# Reshaping an antibody interface on 15-hydroxyprostaglandin dehydrogenase

The target was this sequence, possibly a single domain, of 15-hydroxyprostaglandin dehydrogenase [NAD(+)] from Euthyneura: MELSGKVVFITGAAQGLGKGYTEALLEKGAKVFFGDVNSTVGLATLTELQERFGEANVRFVAFDVTNHQQFKDAFALAVTEFGHVDIMVNNAGIMNEAKWELMISINFVSNLH

We began with this antibody Fv: VH: EVKLEESGGGLVQPGGSMKLSCAASGFTFRDFAMDWVRQSPEKGLEWVAEIESKADNYAIHYAESVKGRFTVSRDDSKSSVYLQMNSLRAEDTGIYYCSGLSVFYWGQGTLVTVSA VL: QVVLTQSPGIMSASPGEKVTITCSASSSVSAVYWFQQKPGTSPKLWIYSTSVLASGVPARFRGSGSGTSYSLTISRMEAEDAATYYCQQSDDDYVTFGGGTKLEIK

Backbone model:
Amino acid sequence: MELSGKVVFITGAAQGLGKGYTEALLEKGAKVFFGDVNSTVGLATLTELQERFGEANVRFVAFDVTNHQQFKDAFALAVTEFGHVDIMVNNAGIMNEAKWELMISINFVSNLH
Amino acid sequence: EVKLEESGGGLVQPGGSMKLSCAASGFTFRDFAMDWVRQSPEKGLEWVAEIESKADNYAIHYAESVKGRFTVSRDDSKSSVYLQMNSLRAEDTGIYYCSGLSVFYWGQGTLVTVSA
Amino acid sequence: QVVLTQSPGIMSASPGEKVTITCSASSSVSAVYWFQQKPGTSPKLWIYSTSVLASGVPARFRGSGSGTSYSLTISRMEAEDAATYYCQQSDDDYVTFGGGTKLEIK
């Protein structure tokens, strides 16, 4: 499975499962723009992941996914930093029925490659 | 690569009209708000107008200083945003920037001079 | 509408000095953005979400603040840092810029 050259925007990703997904995407050759409401944890994770995968391959934004304007600004920042976004993973708010289905669909497509 | 290119600036008399254009490329234009920001030595950077994407119903917002005189519009099929400026005043003189991606990316600007 | 007030308007710093530029908001905002502008060029996004450095911005830059009080700090001034810096916010449907701080090298 190959994600080289793909840009992924993932929310709720400073720690936990979202961080794990970010790491897996980076290991598959994707560039990742990750977001979280927790700026302190997000910046620490950014430093770690940039040391491991390179500054050009991972960036961070602090924002609240429930705030429509902040979400729009975060998406605009992803395009500003990486030029485009190929894949959106809305991991924030997590584990309700619709988000489970989204996460399964993304993982299923990735595994077929 | 993101590009924003303004055009249509020049010299105009007070009370006159002028239309600025901005051509965008390198991003999905229809998904983002577009803004006009101007710069003068006297006032620095001054936001002028914003037109939202289709997802936000093309909502339009103006700075109080231009409301009623300026009209912003967009054409998603041409990836372009426009600023119609009427009843121009000397204080409207400045460099007019087109900005996109929530004002995070800026063109090089076009100079508008309002002088008798 | 939120008014952003930057201080100082103009300042000079020697190489290696710590620089602090402030941005005060007339009412509480959720975040501030910083732009760097050099003569003859358009503004460039420098710091976003109050504290996150844009790509290519040197690590000597830092953003901080909350509520009505925000700052941009350079830990050690370098000649290439001479520029005008603007803060910006857009919590409402209106975009507001600070008046700018012109930073000069001594």

The site comprised a target strand, Arg59 to Phe63, and a helical stretch, His68 to Glu81. VH faced the helix, while VL reached both elements. Numbering is sequential along each chain. Antibody residues carry VH or VL, and unlabelled residues belong to the target.

Every structure and binding effect here came from computation, with nothing measured at the bench. Each mutant was compared with the parent sequence, the best design up to that point.

## 1. VL Tyr33

First came VL tyrosine 33 to phenylalanine, in CDR-L1, where the tyrosine grazed Asp73. Predicted affinity was about the same, and the parent sequence stayed. The new ring brushed Leu77, and VL Val52 lost its packing against Phe60. The hydroxyl apparently contributed little.

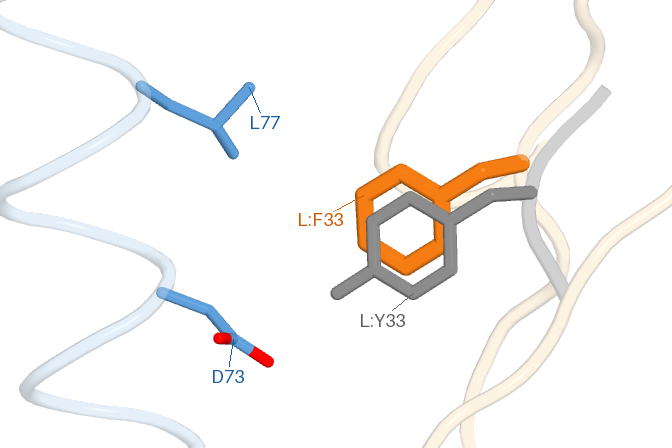
VL tyrosine 33 to phenylalanine near Asp73 and Leu77, with the old side chain gray, the new one orange and target residues blue. Here and below, any dashes link polar atoms that lie close in one sampled model; the description keeps to bonds found in a majority of the models.

## 2. VL Ser49

Next was VL serine 49 to methionine, in CDR-L2. The serine hydrogen-bonded to the backbone of Ala62. Computed binding went down. Methionine lay against Phe63, Gln70 and Asp73, but the antibody shifted and the hydrogen bond disappeared. A small polar group probably suited this strand better.

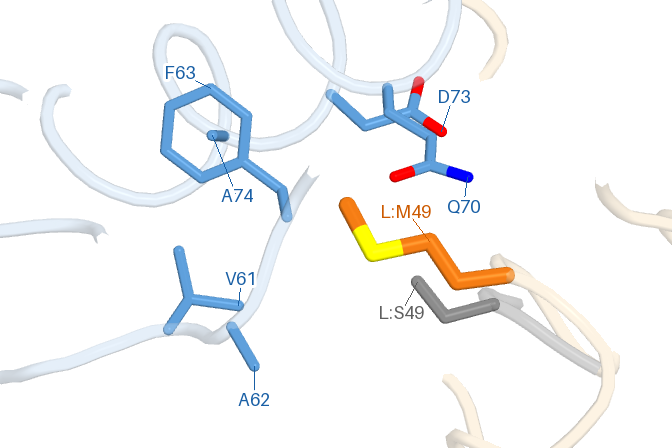
VL serine 49 to methionine near Ala62, Phe63, Gln70 and Asp73, with the old binder overlaid on the new pose.

## 3. VL Ser30 and VL Asp92

This mutant paired VL serine 30 to aspartate with VL aspartate 92 to glutamate. The serine skimmed Gln70, while the original aspartate had no steady partner. The pair was predicted to boost binding and was carried forward.

VL Asp30 hydrogen-bonded to Gln70, VL Glu92 brushed Gln69, and VL Tyr48 gained packing against Glu81. A carboxylate readily accepts a hydrogen bond from glutamine, which may explain the gain, although neither mutation was tested alone.

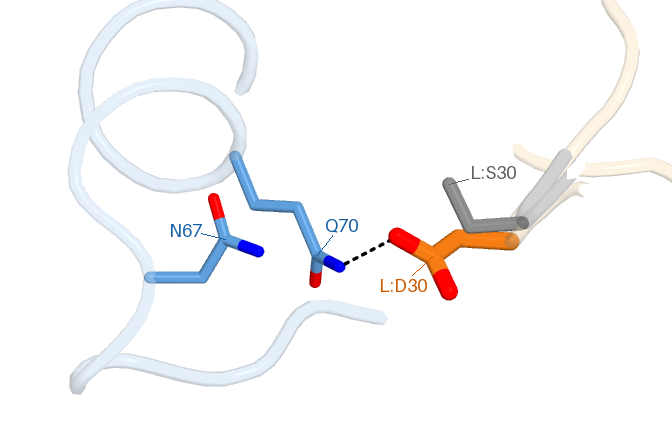
VL serine 30 to aspartate beside Asn67 and Gln70.

## 4. VH Phe27 and VL Leu53

VH phenylalanine 27 to leucine came with VL leucine 53 to glutamine. The former position grazed Val79, and the latter bonded through its backbone to Arg59. Predicted affinity was lower. Neither replacement held a steady contact, and VL Val52 came off Phe60, so a looser grip on the strand may have contributed.

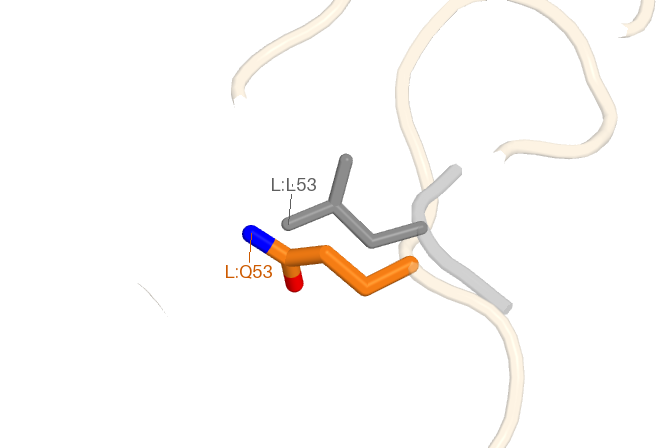
VL leucine 53 to glutamine, with no target residue near enough to draw.

## 5. VL Val52 and VL Ser55

Within CDR-L2, VL valine 52 to leucine accompanied VL serine 55 to tyrosine. Valine rested on Phe60, and serine hydrogen-bonded to Glu81 through both backbone and side chain. The result was a large predicted loss.

Leucine made only glancing contacts, and tyrosine leaned on Arg59 with neither bond to Glu81. VL Asp30 also lost its bond to Gln70. Those missing hydrogen bonds plausibly mattered, but the blame could not be divided between the mutations.

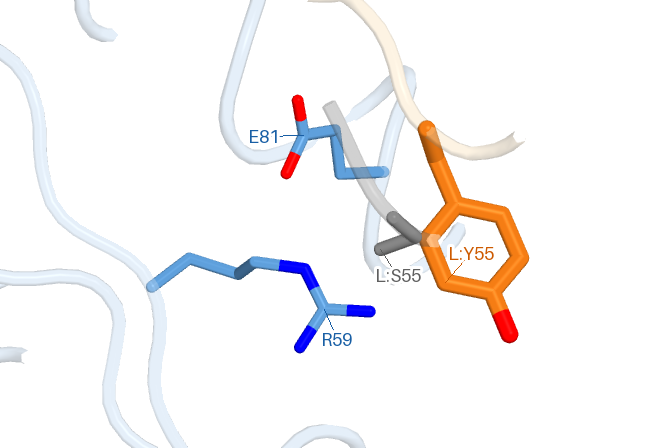
VL serine 55 to tyrosine with Arg59 and Glu81.

## 6. VH Leu101

In CDR-H3, VH leucine 101 to serine replaced a side chain nestled against Val79 and Thr80. Computed binding fell sharply. The antibody could not be placed reliably, leaving no contacts to interpret. Serine was presumably too small and polar to cover that patch of helix.

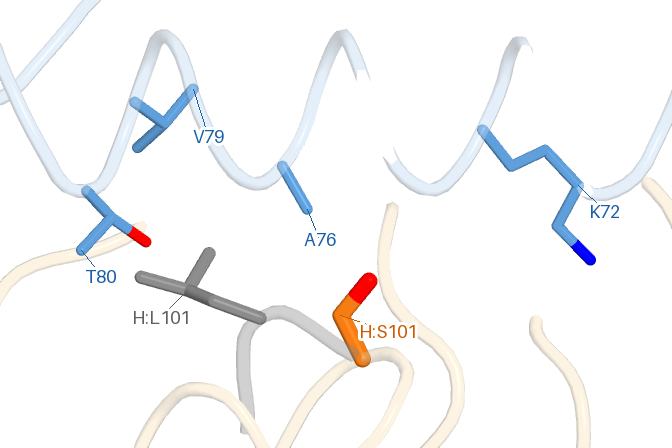
VH leucine 101 to serine near Ala76, Val79 and Thr80.

## 7. VL Tyr48

Then came a framework mutation, VL tyrosine 48 to glutamate. Tyrosine hydrogen-bonded to the Phe60 backbone and packed against Val61, Leu77 and Glu81. This mutant was expected to be a weaker binder.

Glutamate kept the Leu77 contact and formed a salt bridge with Arg59, but sat near the negatively charged Glu81. Repulsion, reduced packing and the lost backbone bond likely outweighed the new bridge.

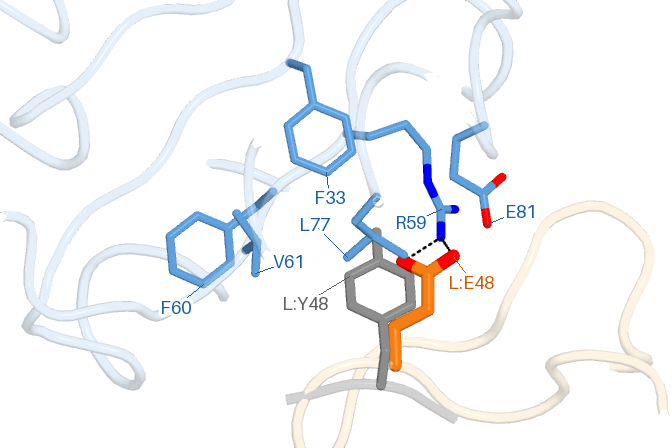
VL tyrosine 48 to glutamate among Arg59, Phe60, Val61, Leu77 and Glu81.

## 8. VL Ala31

VL alanine 31 to methionine changed a CDR-L1 residue with no lasting target contact. Predicted affinity was higher, and this became the parent sequence. Methionine reached Gln70, while VL Ser49 added packing against Ala62. The longer, flexible side chain seemed to fill unused space without costing existing contacts.

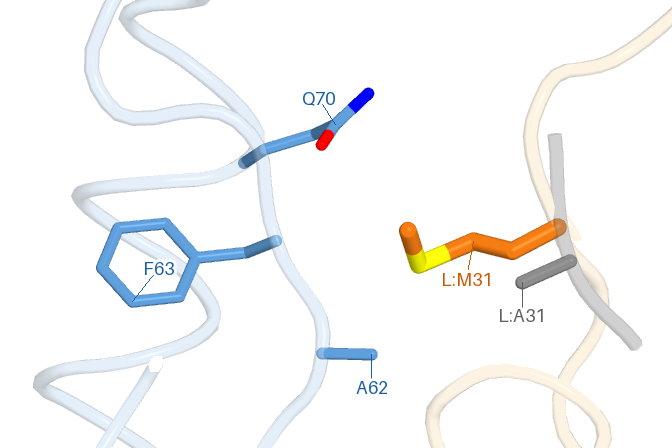
VL alanine 31 to methionine near Ala62, Phe63 and Gln70.

## 9. VH Asp56 and VL Tyr33

VH aspartate 56 to glutamine was combined with VL tyrosine 33 to arginine. The aspartate formed a salt bridge with Lys72, and the tyrosine lightly touched Asp73 and Leu77. Together they were predicted to diminish binding greatly, and no trustworthy pose emerged. Removing a partner for Lys72, putting a charge beside Leu77, or both could have been responsible.

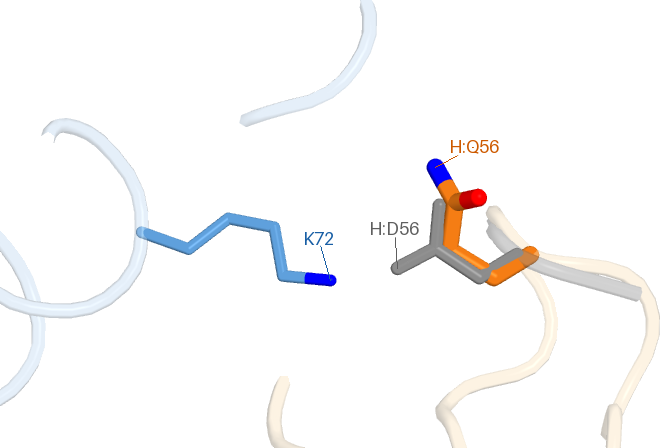
VH aspartate 56 to glutamine beside Lys72, with the mutant overlaid on the earlier design's pose.

## 10. VL Ser51

VL serine 51 to alanine altered a CDR-L2 residue that just reached Leu43. Computed binding was essentially unchanged, and the mutation was not kept. Alanine made the same faint contact, though VL Tyr48 lost its packing against Glu81. The serine hydroxyl appeared dispensable.

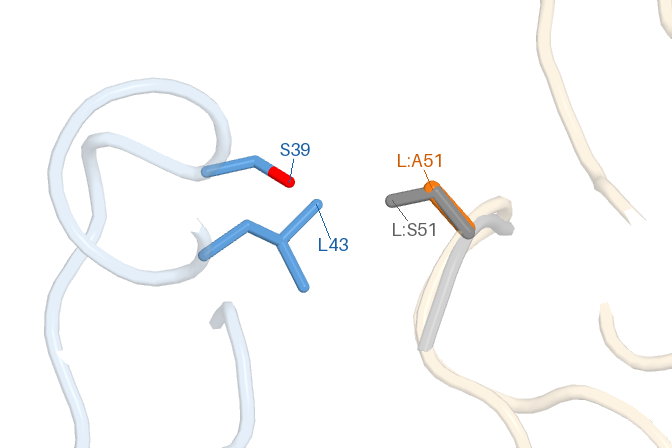
VL serine 51 to alanine near Ser39 and Leu43.

## 11. VH Leu101 and VH Phe104

Back in CDR-H3, VH leucine 101 to isoleucine joined VH phenylalanine 104 to leucine. The original leucine covered Val79 and Thr80, and the ring covered Asp73, Ala76 and Leu77. Predicted affinity was far lower, with no dependable model of the complex. Both replacements were hydrophobic, suggesting that shape mattered at one or both positions.

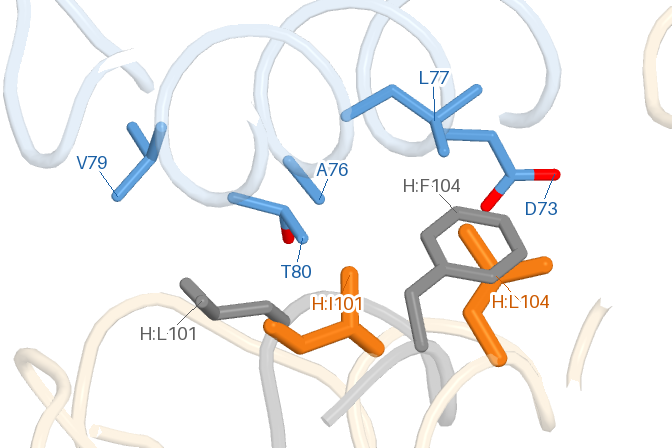
VH leucine 101 to isoleucine and VH phenylalanine 104 to leucine, with Asp73, Ala76, Leu77, Val79 and Thr80.

## 12. VH Leu101 and VL Leu53

VH leucine 101 to serine returned, now with VL leucine 53 to aspartate. The VH leucine contacted Val79 and Thr80, and the VL leucine's backbone bonded to Arg59. Computed binding went down.

Serine merely grazed Ala76, while aspartate preserved the backbone bond, pointing to lost helix packing as the likely cost. The contacts did not explain why the loss was milder than in mutant 6.

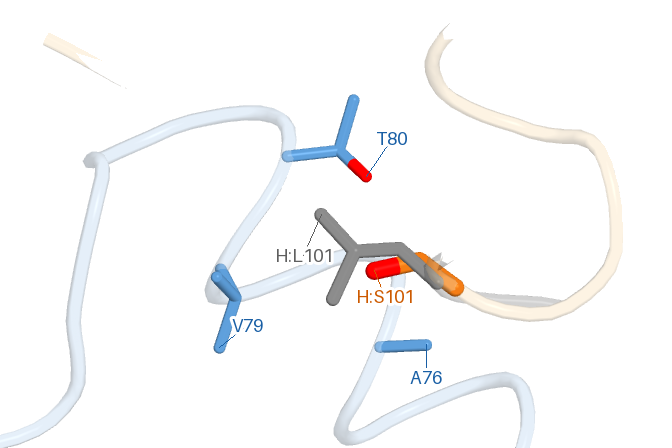
VH leucine 101 to serine opposite Ala76, Val79 and Thr80.

## 13. VH Glu52 and VH Leu101

Here VH glutamate 52 to tryptophan came with VH leucine 101 to methionine. Glutamate formed a salt bridge with Lys72, and leucine lay on Val79 and Thr80. The outcome was a predicted loss.

Tryptophan packed against His68 and Lys72, and methionine retained only Val79, although VH Tyr105 picked up Thr80. Aromatic packing may have been a poor substitute for the charge pair, but methionine could also have contributed.

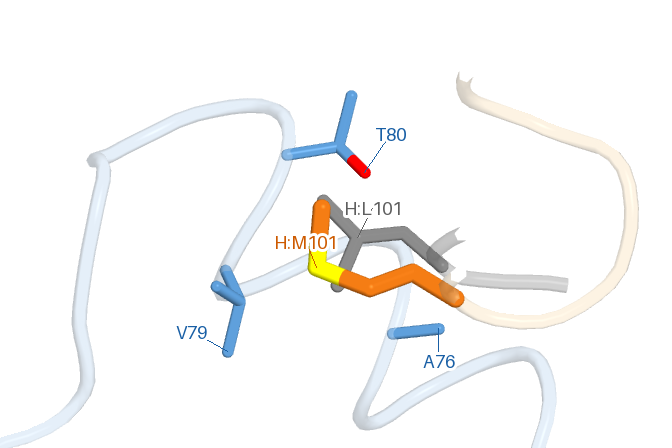
VH leucine 101 to methionine near Ala76, Val79 and Thr80.

## 14. VL Ser55 and VL Ser90

VL serine 55 to tryptophan was paired with VL serine 90 to arginine. The first serine hydrogen-bonded to Glu81, while the second, in CDR-L3, had no stable contact. This mutant was expected to be a stronger binder and became the parent sequence.

Tryptophan spread across Glu55, Ala56 and Arg59, and arginine packed against Gln69. Unlike the tyrosine in mutant 5, tryptophan kept the backbone bond to Glu81. Adding surface while preserving that bond probably helped, though neither mutation could be credited alone.

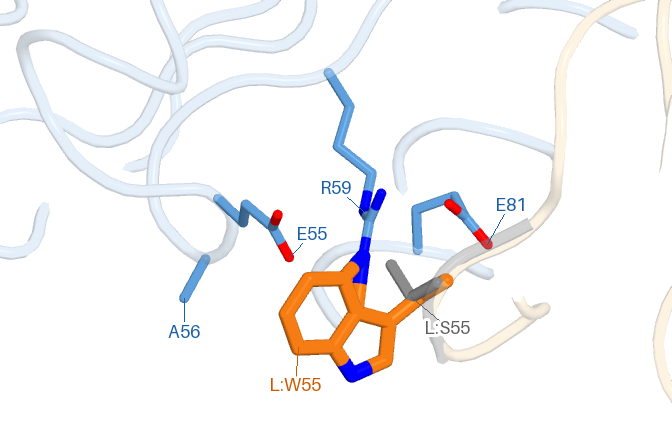
VL serine 55 to tryptophan with the target's Glu55, Ala56, Arg59 and Glu81.

## 15. VL Tyr48 and VL Asp91

VL tyrosine 48 to phenylalanine accompanied VL aspartate 91 to serine. Tyrosine bonded to the Phe60 backbone and contacted Val61, Leu77 and Glu81, while aspartate skimmed Gln69. Computed binding dropped steeply.

The antibody shifted, leaving phenylalanine against Asp73 and Leu77 and serine without a partner. Hydrogen bonds to Phe60, Ala62 and Gln70 vanished. Together with mutant 7, this suggested that the tyrosine hydroxyl anchored the strand, though the second mutation may have mattered too.

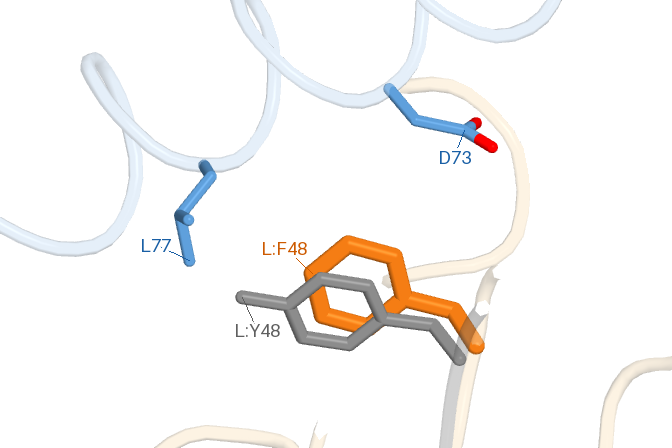
VL tyrosine 48 to phenylalanine near Asp73 and Leu77, with the old binder overlaid on the new pose.

## 16. VH Leu101 and VH Ser102

VH leucine 101 to tyrosine came with VH serine 102 to asparagine. Leucine by now packed only against Val79, and serine touched and hydrogen-bonded to Asp73. Predicted affinity held roughly level, so the parent sequence stayed.

Tyrosine covered Val79 and Thr80, while asparagine kept the Asp73 bond and touched Ala76. VL Arg90 traded Gln69 for a salt bridge with Asp73. Both replacements apparently did their predecessors' jobs.

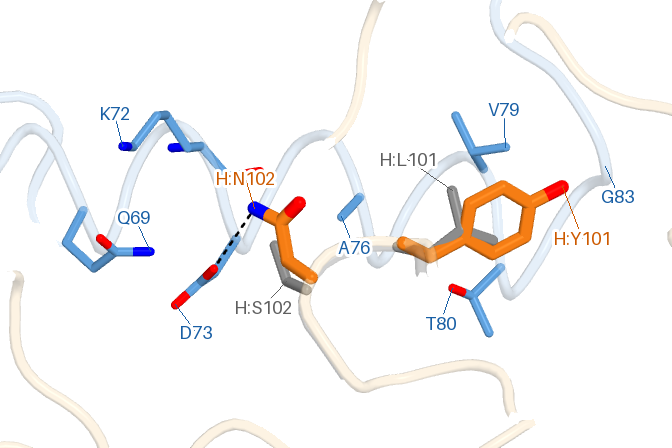
VH leucine 101 to tyrosine and VH serine 102 to asparagine, with Asp73, Ala76, Val79 and Thr80.

## What the predictions favored

Mutant 14 was best overall, with far higher predicted affinity than the starting antibody. It carried five mutations, all in VL: serine 30 to aspartate, alanine 31 to methionine, serine 55 to tryptophan, serine 90 to arginine and aspartate 92 to glutamate.

Its sequence was: VH: EVKLEESGGGLVQPGGSMKLSCAASGFTFRDFAMDWVRQSPEKGLEWVAEIESKADNYAIHYAESVKGRFTVSRDDSKSSVYLQMNSLRAEDTGIYYCSGLSVFYWGQGTLVTVSA VL: QVVLTQSPGIMSASPGEKVTITCSASSSVDMVYWFQQKPGTSPKLWIYSTSVLAWGVPARFRGSGSGTSYSLTISRMEAEDAATYYCQQRDEDYVTFGGGTKLEIK

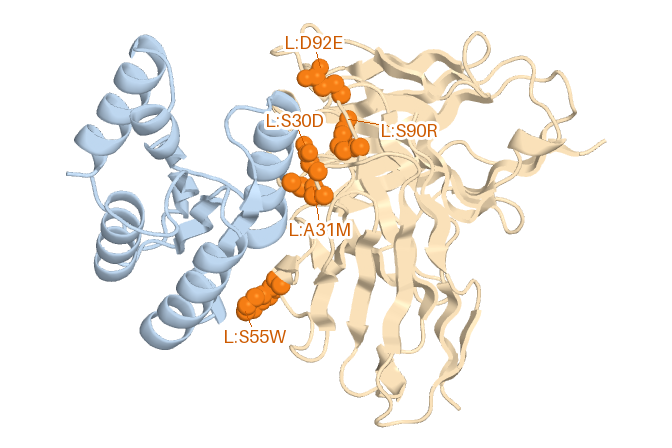
The final complex, with the target pale blue, the antibody pale orange and side chains that differ from the start as orange spheres.

Along the helix, the predictions favored acidic VH Glu52 and VH Asp56 around Lys72, and a hydrogen-bonding partner for Asp73 at VH position 102. Hydrophobic cover came from VH Phe104, the unmutated VH Phe32, and leucine or possibly tyrosine at VH position 101. Along the strand, they favored VL Tyr48 and a small, polar VL Ser49, both bonding to the target backbone.

Predicted gains came with additions around that core: VL Asp30 and VL Met31 at Gln70, VL Arg90 at Gln69, and VL Trp55 over Arg59. The predictions argued against serine at VH position 101, bulk at VL position 49, removing the charges beside Lys72, and trading backbone hydrogen bonds for extra packing.